Client: My target is the toxin component of a Fic family toxin-antitoxin system from Streptomyces: MFLQIDVPWLLRIAHAELPGDPEVVDWGPLEAARSRHCYQVMDTPVYDQPHHRAAALLQTLIRLPALEHSNEIFAAAVAAAYLHASGLRVSVSTKEVGDLLEQVAAGQLDFRQTAAVMLEWTL

The starting design is an 86-residue minibinder: SRDYSEEFLRAKTFSERLRVLEEYLRELGPDEREKFLAGFAAFLDNLDEPPSPEELERARKLIAKYAERSGKKRSFKSFDEYLRAR

A model of the two together, with the target as the first chain:
Amino acid sequence: MFLQIDVPWLLRIAHAELPGDPEVVDWGPLEAARSRHCYQVMDTPVYDQPHHRAAALLQTLIRLPALEHSNEIFAAAVAAAYLHASGLRVSVSTKEVGDLLEQVAAGQLDFRQTAAVMLEWTL
Amino acid sequence: SRDYSEEFLRAKTFSERLRVLEEYLRELGPDEREKFLAGFAAFLDNLDEPPSPEELERARKLIAKYAERSGKKRSFKSFDEYLRAR
């Protein structure tokens, strides 16, 4: 039903999208993001919409740096790629992306607020 | 074997759901408990209709109880706490 991604998929996004092709300095956050986006409790998905899963990936990768640099851009690229791969049209400006990244990094948005912004990217 | 997912879905109160979850947690090893509890904490953060404050506190105490017993690693009560402790 929903797209499930893996760590190699995350690495392909980093390689394709990020300037300087940063090295992985901590593999744990990549696995944490992968694990979180497809969480289930009692066989029920925790995140049951593409924009919820995109938000889970983005929030995890911002808060837990995996790469030597560009982790915020990486998180945004992964979220956008997830929405696109889920069959959704993504339309968002550089300013809107930067604003979201700043808010999430500063802890100014809770999860549901972050997910709402992900949905706005697809409208 | 026992179908915890069916029991969880059929439970009529949040308290009954917590009891089902605790029985399930008792069957898990430490690593499985930590993974399950991270998912359950995330589940609590994402509820459309959250339980009462008292029921939510019971859920958080359940998380703390079984996360603490999963070894000398960090315990947590919420997903934000889990994420920061990772």
């Amino acid at each position: 039903m929903f797209l499930q991604i893996d760590v190699p998929w995350l690495l392909r996004i980093a390689h394709a999208e990020l300037p300087g092709d940063p090295e992985v300095v901590d593999w744990g956050p990549l696995e944490a993001a992968r694990s979180r986006h497809c969480y289930q409790v009692m066989d029920t998905p925790v995140y049951d919409q593409p924009h919820h899963r995109a938000a889970a990936l983005l929030q995890t990768l911002i808060r837990l740096p995996a790469l030597e640099h560009s982790n915020e851009i990486f998180a945004a690229a992964v979220a956008a790629a997830y929405l696109h791969a889920s069959g959704l049209r993504v339309s968002v400006s550089t300013k809107e992306v930067g604003d979201l990244l700043e808010q999430v990094a500063a802890g100014q948005l809770d999860f549901r607020q972050t997910a709402a912004v992900m949905l706005e990217w697809t409208l | 074997s026992r179908d915890y997912s069916e029991e969880f879905l059929r439970a009529k109160t949040f308290s009954e759901r917590l009891r089902v979850l605790e029985e399930y947690l008792r069957e898990l090893g430490p690593d499985e408990r930590e993974k399950f509890l991270a998912g359950f904490a995330a589940f609590l953060d994402n509820l459309d209709e959250p339980p009462s404050p008292e029921e939510l506190e019971r859920a958080r105490k359940l998380i703390a109880k079984y996360a603490e017993r999963s070894g000398k690693k960090r315990s947590f009560k919420s997903f934000d706490e889990y994420l920061r402790a990772r």

Where does it sit?

Consultant: On a target loop running from Y39 to Y47, and on nearby helical residues including R36, R63, F111 and R112. Binder residues Y4, S5, F8, L21, Y24 and F36 gather around the target's M42. Every structure and outcome here is a model's prediction rather than an experimental finding.

Client: What happens with S5->G and L83->D in the binder?

Consultant: S5 lies against the target's M42 and D43, hydrogen bonding to D43 and the M42 backbone, while L83 grazes target R36, R63 and L64. The pair brings a large predicted loss, with no reliable placement of the binder. Glycine removes the hydroxyl and may loosen the first helix, but the aspartate could also be responsible.

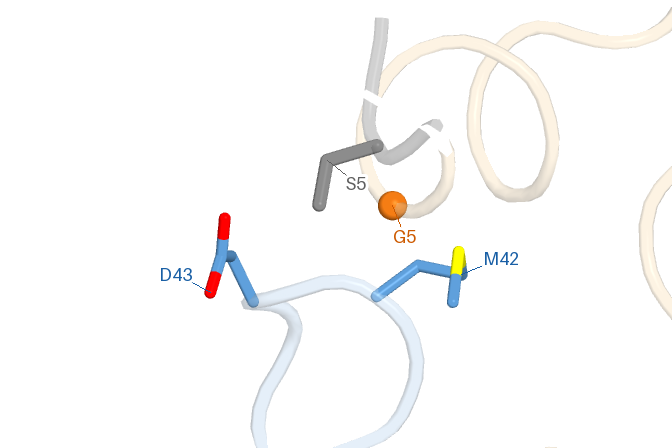
S5->G is overlaid on the earlier pose near target M42 and D43, with the old side chain gray, the new orange and the target's residues blue. Each close-up shows one of several predicted models, with close polar atoms joined by dashes; the text follows the consensus of the predictions, so the two can differ.

Client: And F36->V with F40->H?

Consultant: Both are in the binder's third helix, where F36 rests on target V41 and M42, and F40 just reaches V41. Computed binding goes down sharply, and the docking becomes uncertain. A smaller side chain and a more polar ring probably cover this hydrophobic patch poorly, though their effects can't be separated.

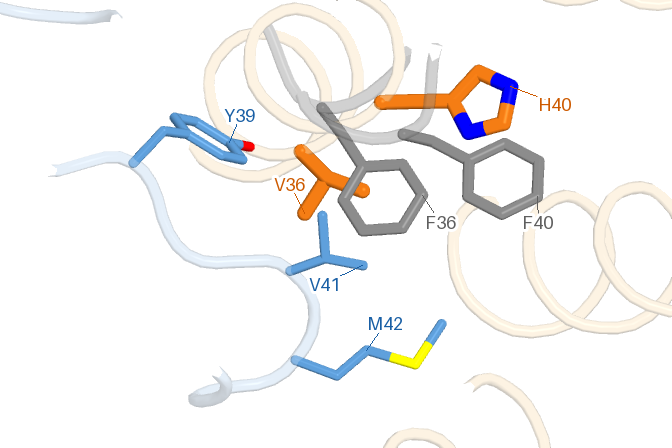
F36->V and F40->H are shown with target Y39, V41 and M42.

Client: What about D48->W alone?

Consultant: D48, in a binder loop, forms a salt bridge with the target's R112. The replacement is predicted to be very damaging, and no dependable complex emerges. The likely reason is that a bulky, neutral ring suits the neighborhood of this arginine less well than an acidic side chain.

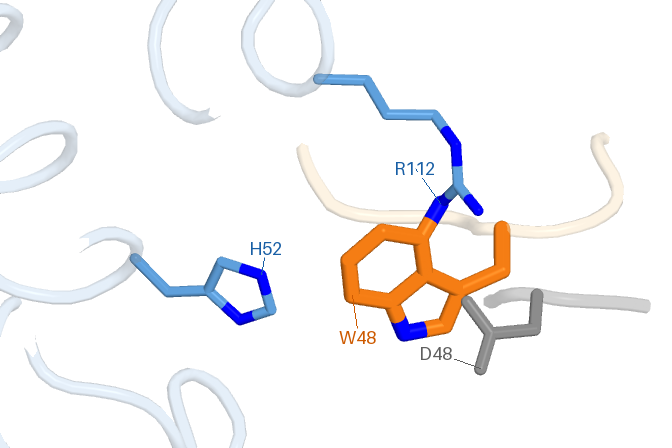
D48->W appears beside target H52 and R112.

Client: How does V20->L fare?

Consultant: V20 is in the binder's second helix and has no consistent contact with the target. The predicted effect is strongly negative, leaving the binding position unresolved. The contacts don't explain this; perhaps the larger leucine disturbs the binder's own packing.

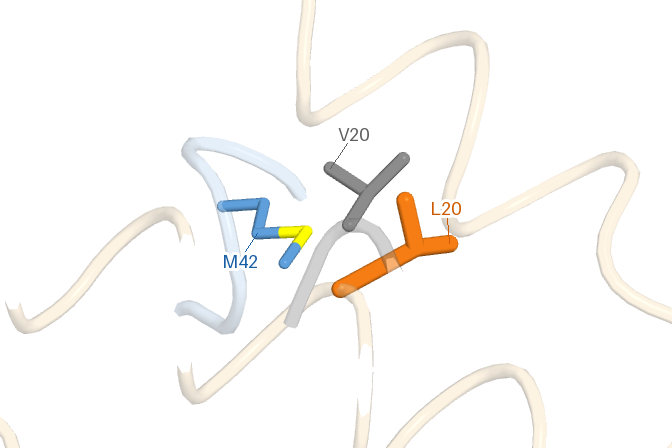
V20->L is drawn with target M42.

Client: Suppose F43->W is combined with D48->L.

Consultant: F43, on the binder's third helix, leans on target V41, and D48 has its salt bridge to target R112. This candidate is predicted to diminish binding greatly and has no trustworthy bound arrangement. Tryptophan may crowd the valine, leucine gives up the negative charge, and either could be enough.

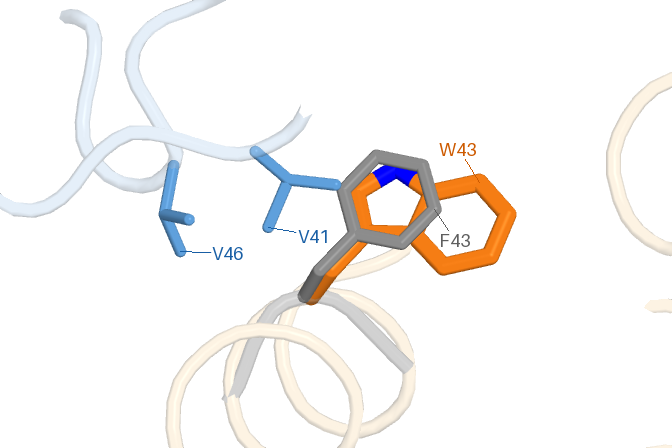
F43->W is shown next to target V41 and V46.

Client: What do S5->N and L83->Y do?

Consultant: They replace the serine that hydrogen bonds to target M42 and D43, and the fifth-helix leucine that skims target R36, R63 and L64. The result is a predicted loss, without a clear binding geometry. Asparagine can form hydrogen bonds too, but its reach may not suit the loop. The tyrosine's bulk is another possible cause.

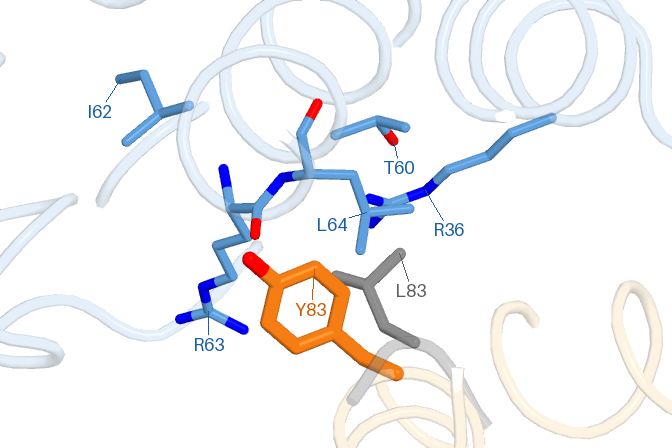
L83->Y is superimposed on the earlier pose among target R36, T60, I62, R63 and L64.

Client: And E23->D together with D48->E?

Consultant: E23, in the binder's second helix, makes no lasting target contact, while D48 pairs with target R112. Computed binding goes up, and this candidate becomes the incumbent, carrying both replacements forward. D23 still has no regular partner on the target, and E48 lies against R112 in place of the salt bridge. Glutamate's extra methylene may fit along the arginine while keeping a negative charge nearby, but neither replacement can be credited alone.

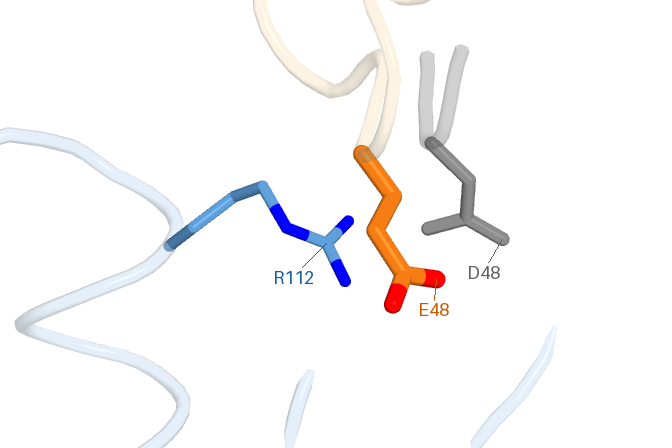
D48->E is pictured with target R112.

Client: What does G39->A do to that incumbent?

Consultant: The binder's G39, in the third helix, only brushes the target's Y39, V41 and V46. The replacement is predicted to boost binding, so it joins the incumbent. A39 now rests on target Y39, and binder F40 gains contact with target V41. The methyl group plausibly fills a small gap, and alanine also favors a helix more than glycine does.

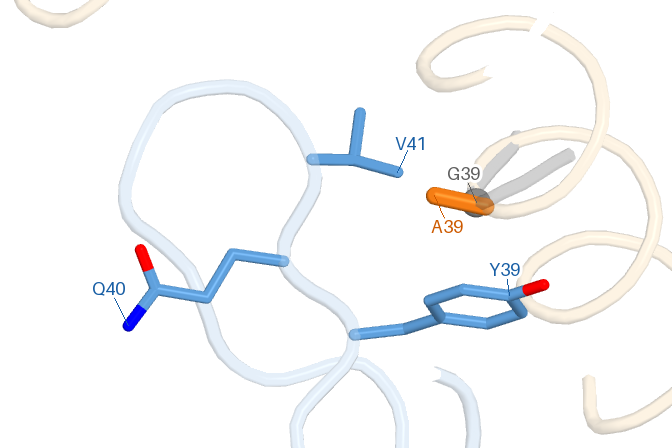
G39->A is shown with target Y39, Q40 and V41.

Client: How about A39->M with N46->D?

Consultant: Binder A39 touches target Y39. Binder N46, further along that helix, hydrogen bonds to the target's V46 backbone and R112, and sits against its Y47 and F111. There is a large predicted loss, and the binder can't be placed with confidence. Methionine may be too long for the space, while aspartate lacks the amide that lets asparagine's side chain donate hydrogen bonds. Either or both could matter.

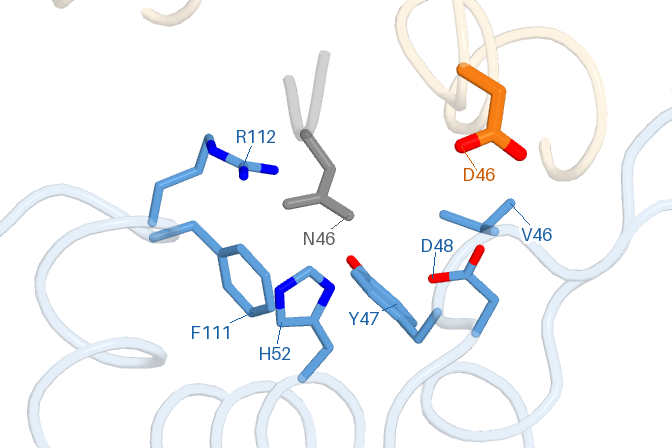
N46->D is laid over the earlier pose beside target V46, Y47, D48, H52, F111 and R112.

Client: What comes of S5->Y and P50->N?

Consultant: S5 has its hydrogen bonds to target M42 and D43, whereas P50, in a binder loop, has no stable target contact. Together they are predicted to be highly damaging. Y5 still touches M42, but its hydrogen bonds are gone and the binder shifts, with F36 losing target M42 and F40 losing target V41. The ring may be too large for the serine's place, although removing proline could also loosen the loop.

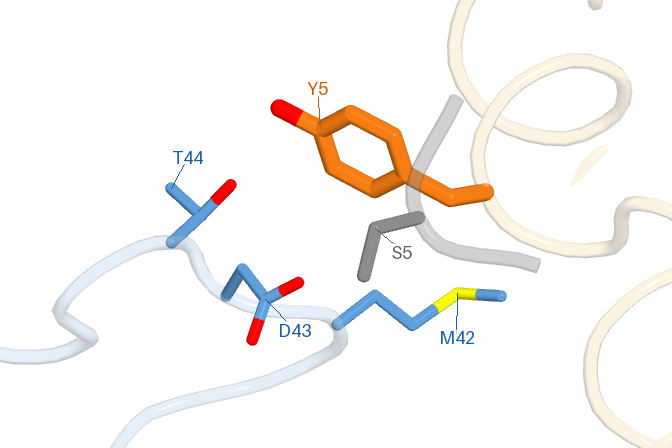
S5->Y appears with target M42, D43 and T44.

Client: And F43->Y by itself?

Consultant: In the incumbent, F43 lies against target V41 and V46. Tyrosine is predicted to be tolerated, with no clear advantage, so F43 stays. The new ring keeps both contacts; binder F8 and L21 pick up target V41, while binder F40 loses it. The six-membered ring probably does the work, with the hydroxyl adding little.

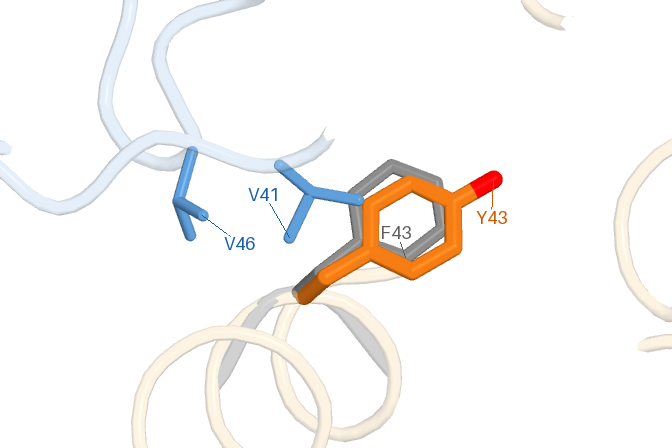
F43->Y is drawn alongside target V41 and V46.

Client: What about F8->M plus A42->I?

Consultant: F8, in the binder's first helix, contacts target M42, and A42, in its third, contacts target Y39. Computed binding goes down steeply, with no convincing docked structure. Branched isoleucine might crowd the tyrosine, or flexible methionine might support M42 less well than a ring. This candidate can't distinguish the two.

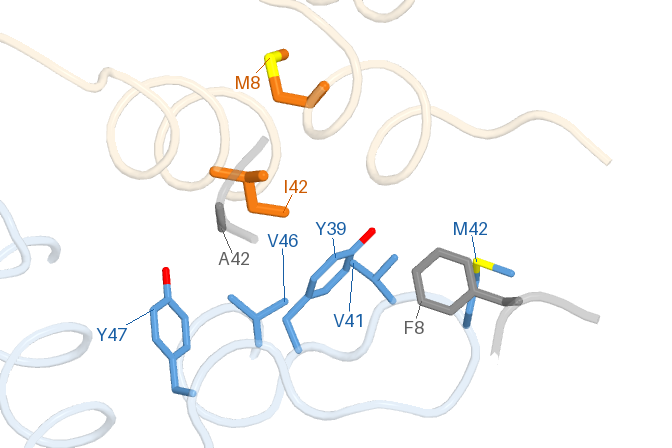
A42->I and F8->M are shown among target Y39, V41, M42, V46 and Y47.

Client: What is the effect of F36->E?

Consultant: Binder F36 covers target V41 and M42. The predicted effect is severely negative. E36 trades that packing for a hydrogen bond to the M42 backbone, while binder F8 gains target V41 and binder V20 gains M42. Those additions apparently can't make up for placing a charge where a ring covered nonpolar side chains.

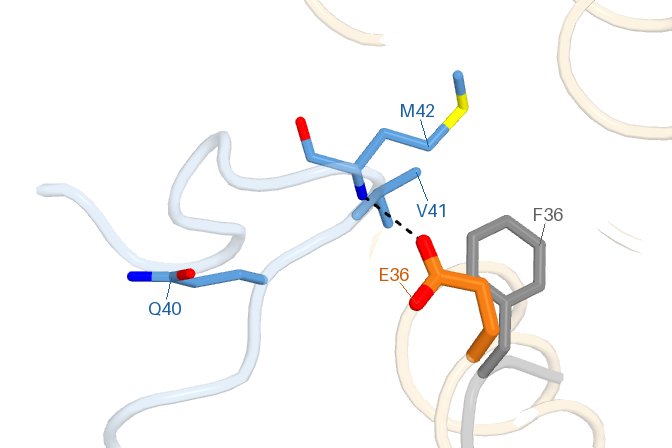
F36->E is pictured near target Q40, V41 and M42.

Client: And the binder's L47->Y?

Consultant: That loop leucine makes only glancing contact with target R112. Computed binding is essentially unchanged, and the incumbent keeps L47. Tyrosine hardly reaches R112 either. Elsewhere, binder F79 gains target R36 and Y39, and binder R84 is no longer close to the like-charged target R63, but binder A38 and E48 lose target Y39 and R112, respectively. These shifts may roughly cancel.

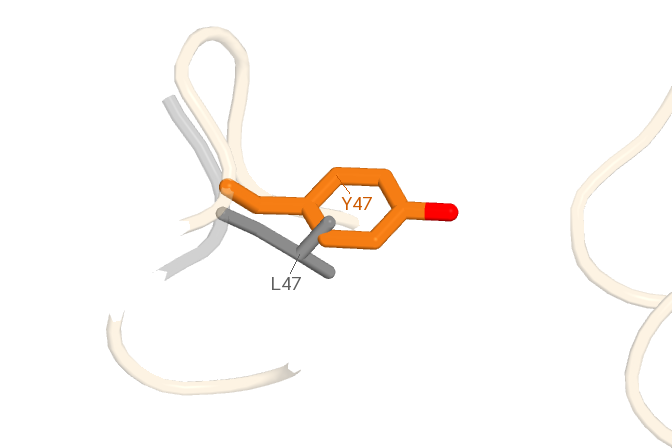
L47->Y is shown with no target residue near enough to draw.

Client: How does F8->L turn out?

Consultant: F8 is among the binder side chains surrounding target M42. Leucine is predicted to diminish binding. It still touches M42, but binder S5 and F36 both lose their packing there, and S5 loses its hydrogen bond to target D43. This suggests that the ring helps position its neighbors, and that being hydrophobic isn't sufficient.

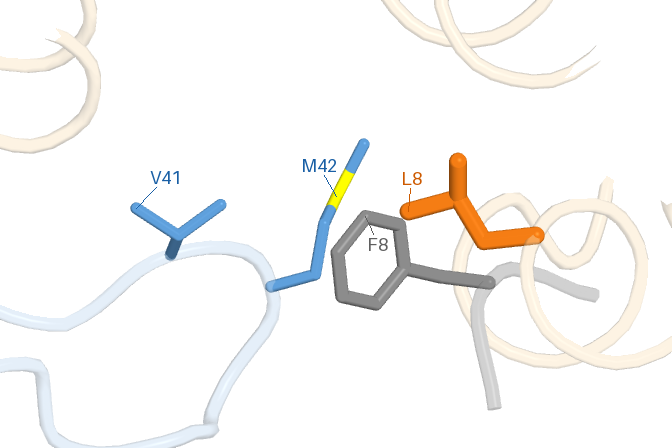
F8->L appears beside target V41 and M42.

Client: What happens with A39->V?

Consultant: Binder A39 sits against target Y39, and valine there gives a predicted loss. It reaches target Q40 and V41 as well as Y39, but binder A38 comes off Y39 and binder F40 off V41. Its branched side chain probably props the helix away from the loop, so one residue touches more while the overall fit suffers.

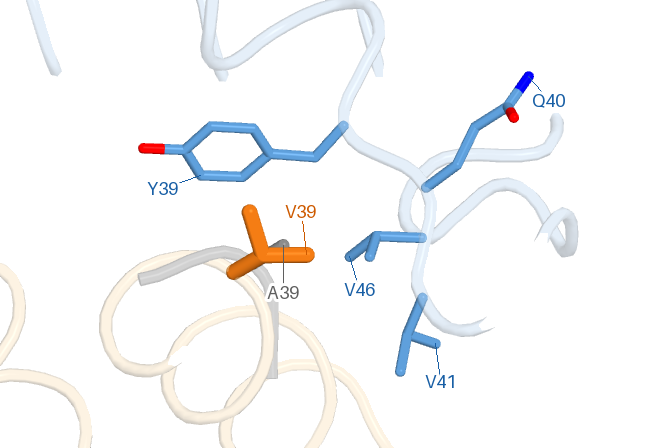
A39->V is shown with target Y39, Q40, V41 and V46.

Client: Which design comes out best overall?

Consultant: The incumbent carrying E23->D, G39->A and D48->E, a large predicted gain over the start, with a confidently modelled interface. Its sequence is: SRDYSEEFLRAKTFSERLRVLEDYLRELGPDEREKFLAAFAAFLDNLEEPPSPEELERARKLIAKYAERSGKKRSFKSFDEYLRAR

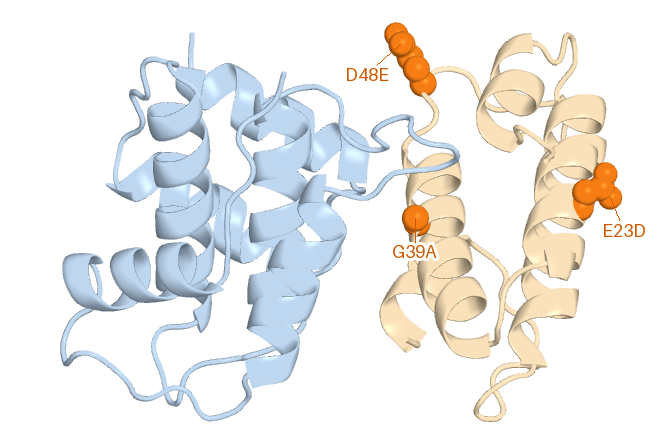
The whole final complex has the target in pale blue and the binder in pale orange, with side chains that differ from the start as orange spheres.

Client: So what does this target want from a binder?

Consultant: The predictions favor a largely aromatic enclosure for target M42, built from binder Y4, F8, L21, Y24 and F36, with a small serine at position 5 hydrogen bonding to the loop. Target V41 is covered by binder F36, F40 and F43, and tyrosine also serves at 43. Facing target Y39, the favored design has alanines at 38, 39 and 42; at 39, alanine does better than either glycine or valine. Near target R112, it keeps binder N46 for hydrogen bonds and an acidic residue at 48, while binder D80 forms a salt bridge with target R63.

In the binder, the predictions argue against glutamate at 36, leucine at 8 or 20, and tryptophan at 48. Replacing S5, A42 or N46 also looks risky, though that evidence comes only from paired replacements.